# Side-chain swaps in a nanobody against a DNA mismatch repair protein

The target was a DNA mismatch repair protein, or possibly one domain of it: MSDTLITSLPEVPYATPRLSSPRTHLVRASDHLWRVQDDDGRVLGHLRLVPHPLGIRYRAERLHLATATFRLVGDFWNPDDVVAALRAG

The starting binder was a 119-residue nanobody: QVQLQESGGGLVQAGGSLRLSCAASGFSITNYFVGWYRQAPGKEREFVAAIESETGTYYADSVKGRFTISRDNAKNTVYLQMNSLKPEDTAVYYCAAQDLNKGGGGAYWGQGTQVTVSS

The site consisted of target strands flanked by loops at Asp40–Val43 and Leu65–Thr67. Binder Phe33, Tyr37, Phe47, Gln98 and Ala107 covered a nonpolar patch formed by target Leu63, Leu65, Ala66, Ala68 and Phe70. Binder Leu100, Asn101 and Lys102, in CDR3, hydrogen-bonded to target His46, Arg35 and Arg48, respectively. Numbering is sequential along each chain and follows no antibody scheme.

All structures and binding outcomes here were computed rather than measured. Each variant was built on, and compared with, the best design so far, called the template.

## 1. Phe33Leu

Predicted affinity declined with Phe33Leu. In CDR1, Phe33 had rested against target Leu63, Leu65 and Ala68, whereas the leucine variant could not be placed reliably. In this template, the smaller side chain may have covered too little of the patch.

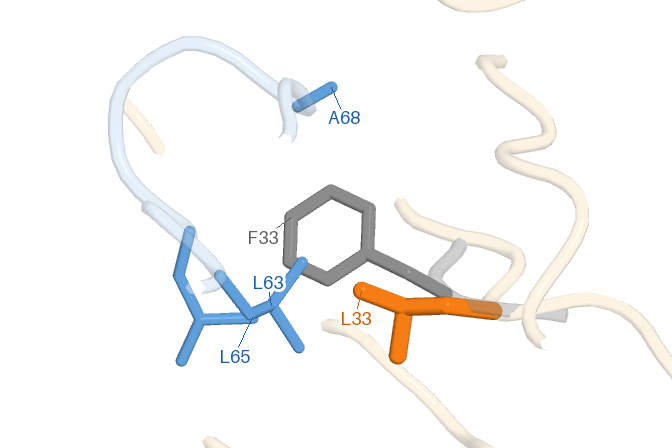
Phe33Leu is shown with the old side chain in gray, the new one in orange, and target Leu63, Leu65 and Ala68 in blue. These views use one predicted model apiece and draw its polar contacts as dashes; only those that persist from model to model count as bonds in the text.

## 2. Phe33Tyr/Asn101Ile

The computed binding call for Phe33Tyr/Asn101Ile was a large loss. No dependable pose emerged. Tyrosine added a hydroxyl beside the nonpolar patch, while isoleucine removed the amide that had bonded to target Arg35. Either swap could have been responsible.

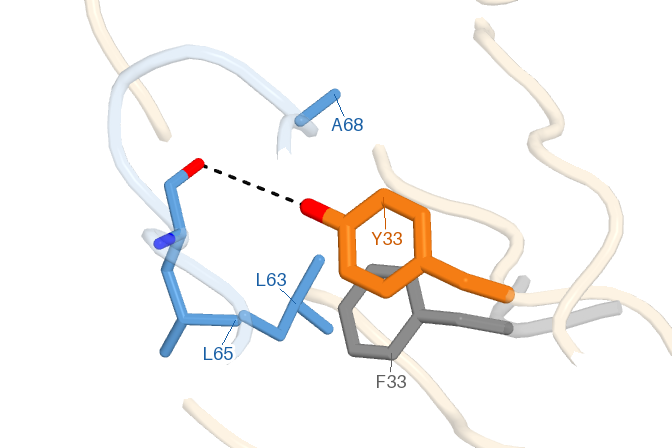
Phe33Tyr is shown beside target Leu63, Leu65 and Ala68.

## 3. Phe33Glu

The Phe33Glu variant's modelled affinity was far lower than the template's. Its placement was uncertain, but a carboxylate would probably be costly to bury against target Leu63 and Leu65, which cannot compensate for its loss of water.

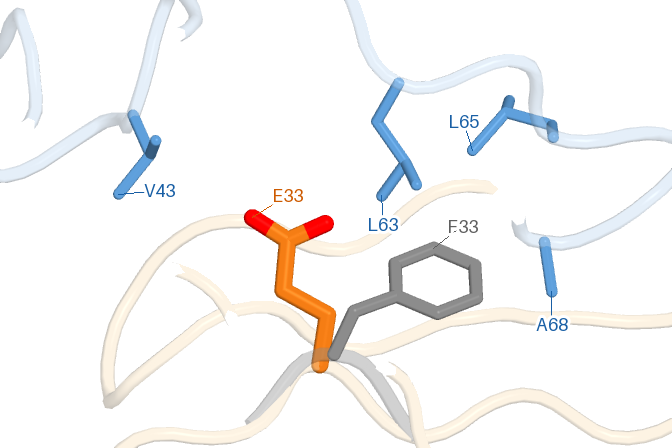
Phe33Glu is laid onto the template's pose, with target Val43, Leu63, Leu65 and Ala68.

## 4. Asn31Gln

With Asn31Gln, predicted affinity hardly departed from that of the template, which was retained. Asn31 in CDR1 had only grazed target Arg35, and glutamine made no consistent contact, so there was apparently little to lose.

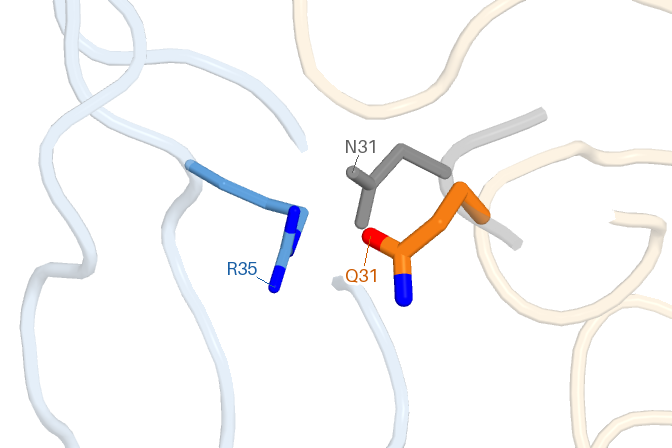
Asn31Gln is shown with target Arg35.

## 5. Glu52Gln

The computed call for Glu52Gln was a large gain, and this variant became the template. Glu52 in CDR2 had scarcely reached target Val43. Glutamine lay against that residue and hydrogen-bonded to its backbone, while the backbone of binder Thr57 gained a bond to target Arg42. Unlike a carboxylate, an amide is neutral and can donate hydrogen bonds, which plausibly suited this loop.

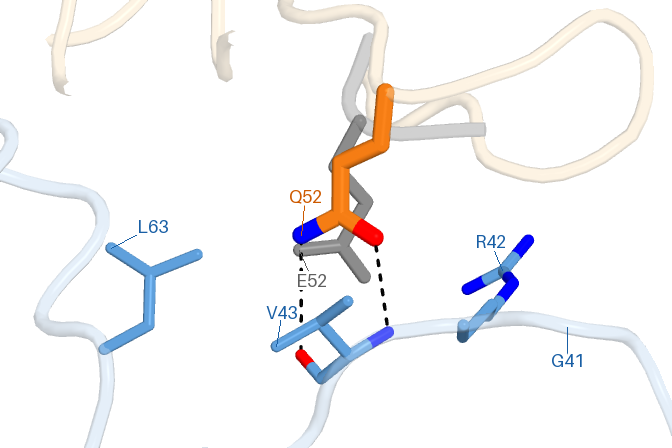
Glu52Gln is shown among target Gly41, Arg42, Val43 and Leu63.

## 6. Asn101Ile/Gly103Phe

The Asn101Ile/Gly103Phe variant was expected to bind far more weakly than the template. It had no trustworthy pose. Isoleucine could not keep asparagine's bond to target Arg35, and phenylalanine added bulk where glycine had skimmed target His46, Arg48 and Phe70. Their effects could not be separated.

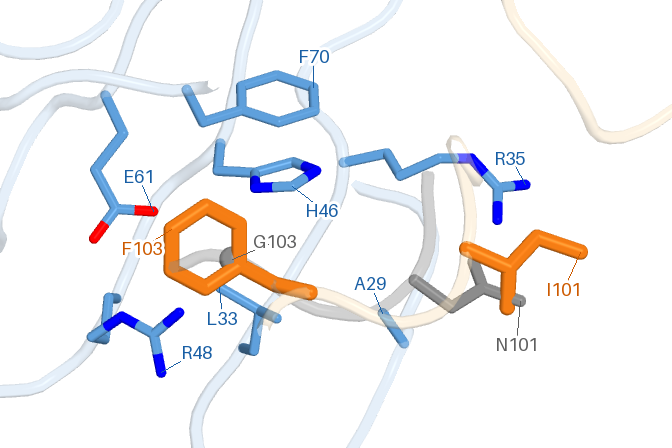
Asn101Ile/Gly103Phe is shown with target Ala29, Arg35, His46, Arg48 and Phe70.

## 7. Phe33Asp/Asp99Tyr

Predicted affinity fell steeply with Phe33Asp/Asp99Tyr. The pair replaced a ring on the nonpolar patch with a charge and enlarged a CDR3 residue that had only brushed target Phe70. With the complex poorly defined, neither swap could be singled out.

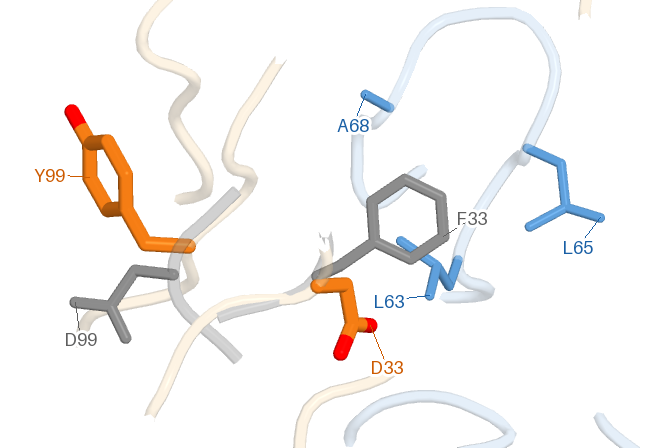
Phe33Asp/Asp99Tyr is laid onto the template's pose, with target Leu63, Leu65 and Ala68.

## 8. Lys102Tyr

The modelled binding call for Lys102Tyr was essentially no change, so lysine stayed. In this template it made glancing contact with target Leu33, His46 and Arg48. Tyrosine exchanged Arg48 for target Phe70 but was just as loosely engaged, suggesting that its ring buried little surface.

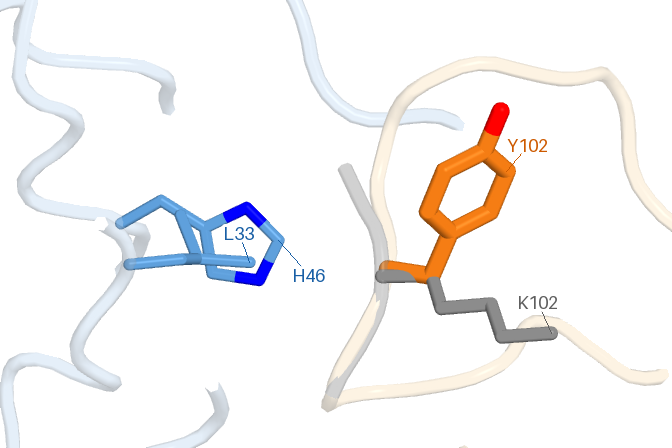
Lys102Tyr is shown near target Leu33 and His46.

## 9. Asp99Leu

The Asp99Leu variant's computed affinity was far below the template's. No reliable pose was found, and aspartate's faint contact with target Phe70 did not explain such a loss. Asp99 may instead have supported the shape of CDR3.

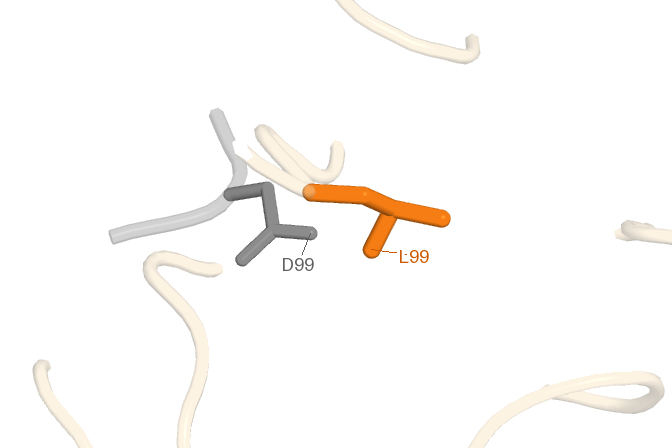
Asp99Leu is shown with no target residue close enough to be drawn.

## 10. Gln52Trp

Gln52Trp brought a sharp decline in predicted affinity. Tryptophan still lay against target Val43, but the bond to that residue's backbone disappeared, as did the bond from binder Thr57 to target Arg42. Nonpolar bulk was apparently a poor substitute for a well-placed amide.

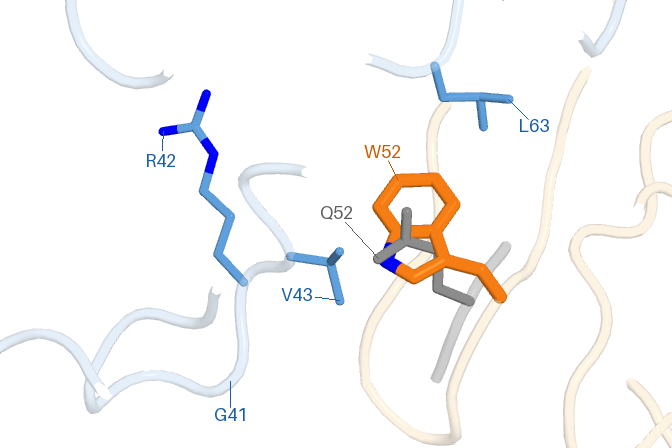
Gln52Trp is shown among target Gly41, Arg42, Val43 and Leu63.

## 11. Ala96Thr/Gln98Asp

The computed call for Ala96Thr/Gln98Asp was a large loss. Gln98 had contacted target Ala68 and Phe70 and bonded to the Ala68 backbone, while binder Ala96 sat just within reach of Ala68. The variant's pose was uncertain. A short, charged aspartate may have suited the patch poorly, or threonine may have crowded the base of CDR3.

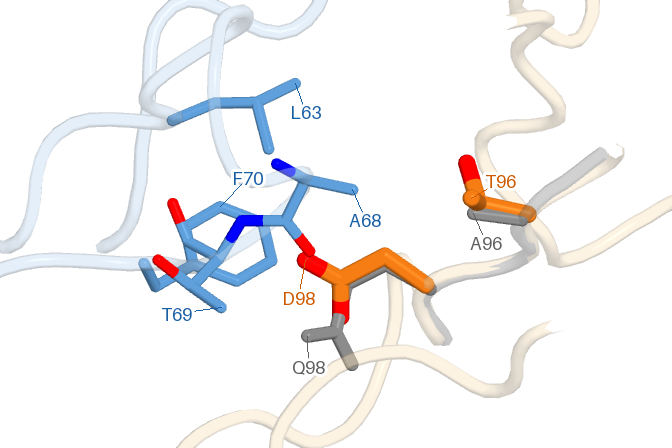
Ala96Thr/Gln98Asp is laid onto the template's pose, with target Leu63, Ala68, Thr69 and Phe70.

## 12. Asn31Gly

The Asn31Gly variant's expected affinity was about the same as the template's, and the swap was not kept. Neither residue held a steady contact with the target, again suggesting that binder position 31 contributed little.

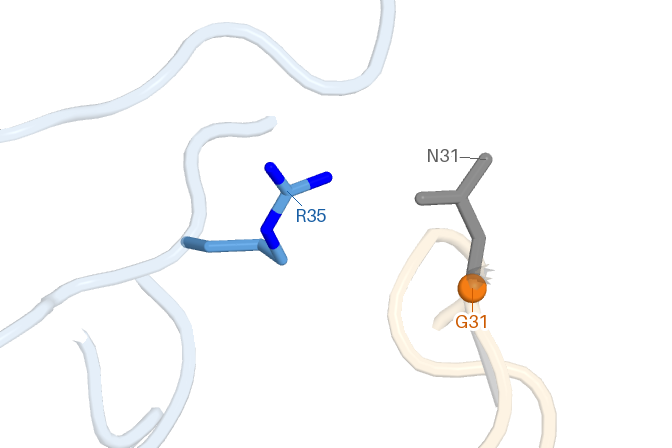
Asn31Gly is shown with target Arg35.

## 13. Gln98Leu

Predicted affinity improved with Gln98Leu, which entered the template. Leucine gave up the bond to the backbone of target Ala68 but fitted against target Ala68, Thr69 and Phe70. Binder Tyr37 gained packing against Ala68, while binder Ala107 lost it. On this largely nonpolar surface, hydrophobic contact seemed to be worth more than the hydrogen bond.

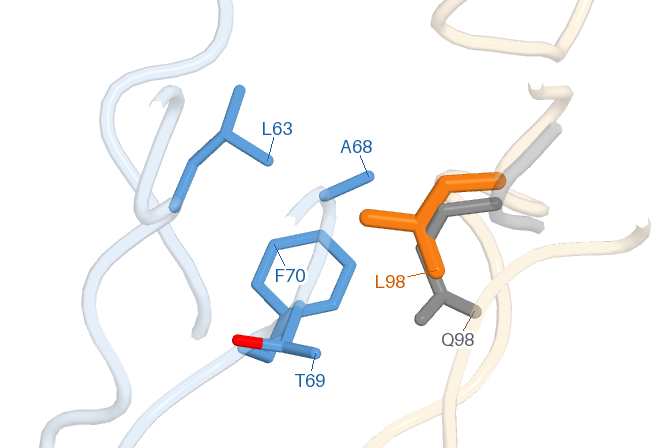
Gln98Leu is shown beside target Leu63, Ala68, Thr69 and Phe70.

## 14. Ala96Val/Lys102Thr

The modelled call for Ala96Val/Lys102Thr was a large loss. Both positions remained in marginal contact, valine with target Ala68 and threonine with target Leu33, His46 and Arg48. Binder Tyr37 gained packing against target Leu65, and binder Phe33 lost its contact with Ala68. These small shifts did not account for the size of the drop.

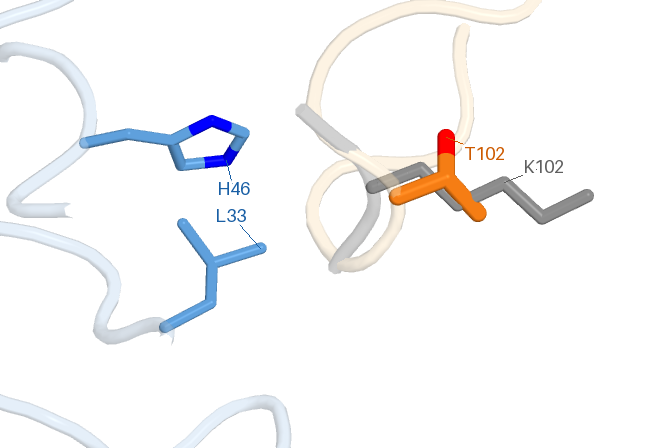
Lys102Thr is shown near target Leu33 and His46.

## 15. Thr57Val

The Thr57Val variant's predicted affinity roughly matched the template's, and threonine stayed. This CDR2 position bonded to target Arg42 through its backbone both before and after, which probably explained why the side-chain hydroxyl was dispensable.

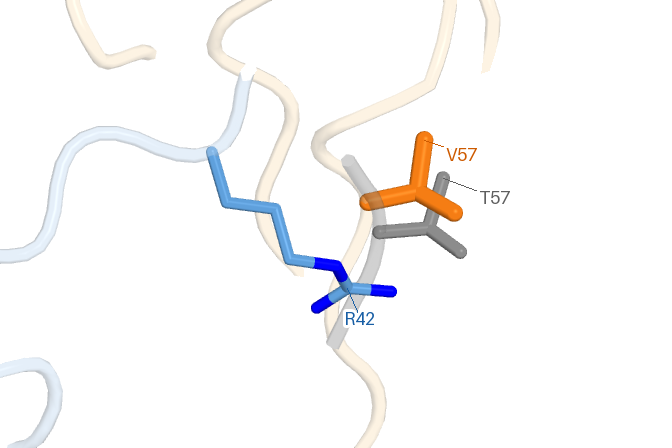
Thr57Val is shown with target Arg42.

## 16. Asn101Trp/Ala107Tyr

Computed affinity dropped steeply with Asn101Trp/Ala107Tyr. Asn101 had touched target Ala29 and bonded to target Arg35, while Ala107 had lightly met target Ala68. The variant could not be positioned with confidence. The lost amide or either bulky ring might have been the cause.

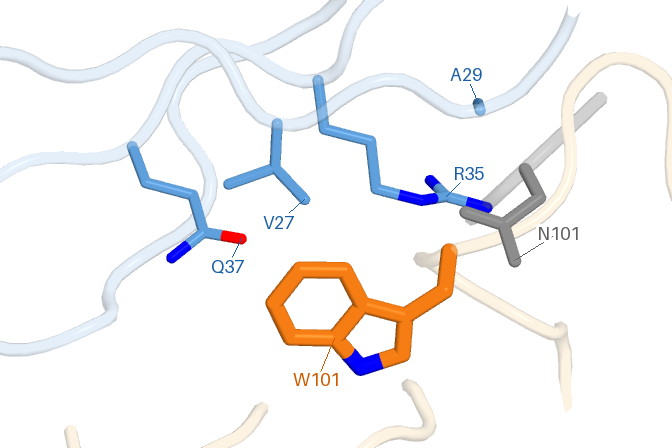
Asn101Trp is shown among target Val27, Ala29, Arg35 and Gln37.

## 17. Gly103Trp

The predicted binding call for Gly103Trp was a gain, and the swap was carried forward. Where glycine had made only slight contact, tryptophan spread across target Leu33, His46, Arg48, Arg59, Ala60 and Glu61. The backbone of binder Gly104 gained a bond to Glu61, although binder Phe33 lost contact with target Ala68. The broad indole probably filled unused space over the strands, where even charged side chains offer nonpolar stems for packing.

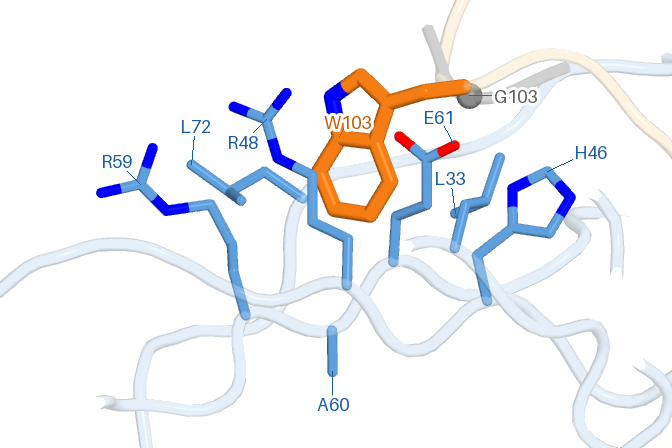
Gly103Trp is shown with target Leu33, His46, Arg48, Arg59, Ala60, Glu61 and Leu72.

## 18. Phe33Leu/Gly56Ile

The Phe33Leu/Gly56Ile variant's modelled affinity was higher, making it the template. Leucine kept contact with target Leu63 but lost target Leu65. In CDR2, isoleucine settled against target Gly41 and Arg42, and binder Gln52 gained a bond to the Gly41 backbone. Bonds from binder Gly56 and Thr55 to the backbone of target Asp40 were lost.

Phe33Leu alone had lowered predicted affinity, so isoleucine may have outweighed a cost at position 33. However, the template had since changed, and Gly56Ile was never tried alone, so the gain belonged to the pair.

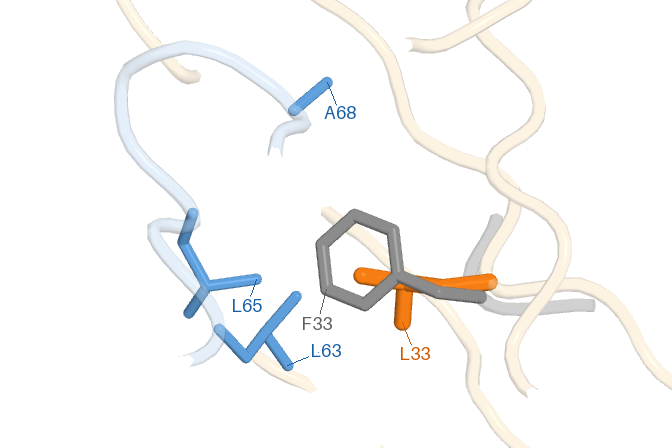
Phe33Leu is shown beside target Leu63, Leu65 and Ala68.

## 19. Leu100Tyr

Predicted affinity declined with Leu100Tyr, so leucine stayed. Tyrosine preserved the contact with target Val43 and the backbone bond to target His46. Both it and binder Asn101 gained packing against target Arg35, and binder Trp109 reached target Ala68. Yet the main-chain bond between binder Gly105 and target Phe70 vanished, suggesting that a shift in CDR3 cost more than the added contacts returned.

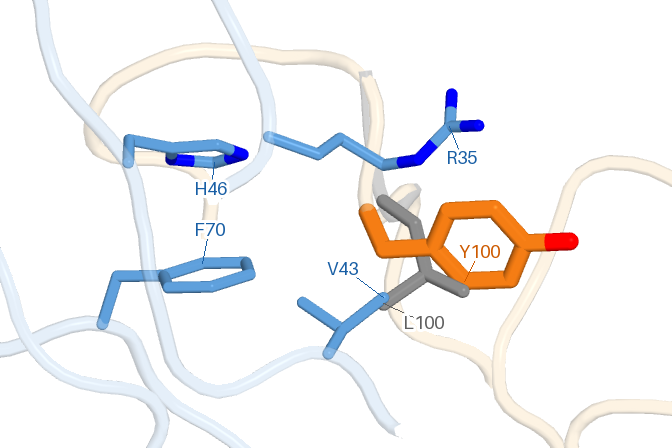
Leu100Tyr is shown among target Arg35, Val43, His46 and Phe70.

## The resulting design

The best design overall was variant 18: QVQLQESGGGLVQAGGSLRLSCAASGFSITNYLVGWYRQAPGKEREFVAAIQSETITYYADSVKGRFTISRDNAKNTVYLQMNSLKPEDTAVYYCAALDLNKWGGGAYWGQGTQVTVSS

It carried Phe33Leu/Glu52Gln/Gly56Ile/Gln98Leu/Gly103Trp. Its interface was modelled with confidence, and its predicted binding was far better than that of the starting design.

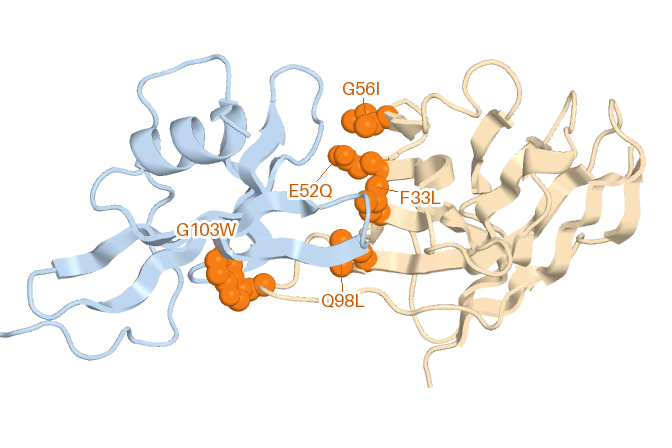
The whole final complex is shown with the target in pale blue, the binder in pale orange, and side chains that differ from the start as orange spheres.

## What this target wants from a binder

On the target's patch from Leu63 to Phe70, the predictions favored hydrophobic cover from binder Leu98, framework Tyr37 and Phe47, and a nonpolar residue at 33. Phenylalanine did better there in the direct comparison, though leucine served alongside Ile56.

At the target's Gly41–Val43 loop, they favored a neutral amide at binder position 52, able to bond to the backbone. Binder Ile56 and Tyr58 added packing, and position 57 contributed through its main chain.

Across the target strands, they favored a broad tryptophan ring at binder position 103, with Leu100 and Asn101 retained. CDR3 also made backbone hydrogen bonds to target His46, Glu61, Ala68 and Phe70, so its shape appeared worth preserving. The single swaps at binder positions 31, 57 and 102 mattered little.

In the binder, the predictions disfavored acidic residues at 33, glutamate or tryptophan at 52, tyrosine at 100, and replacing Asp99 despite its minimal contact. Every variant that enlarged Ala96 or replaced Asn101 also fared much worse, although each carried a second swap, leaving those cautions less certain.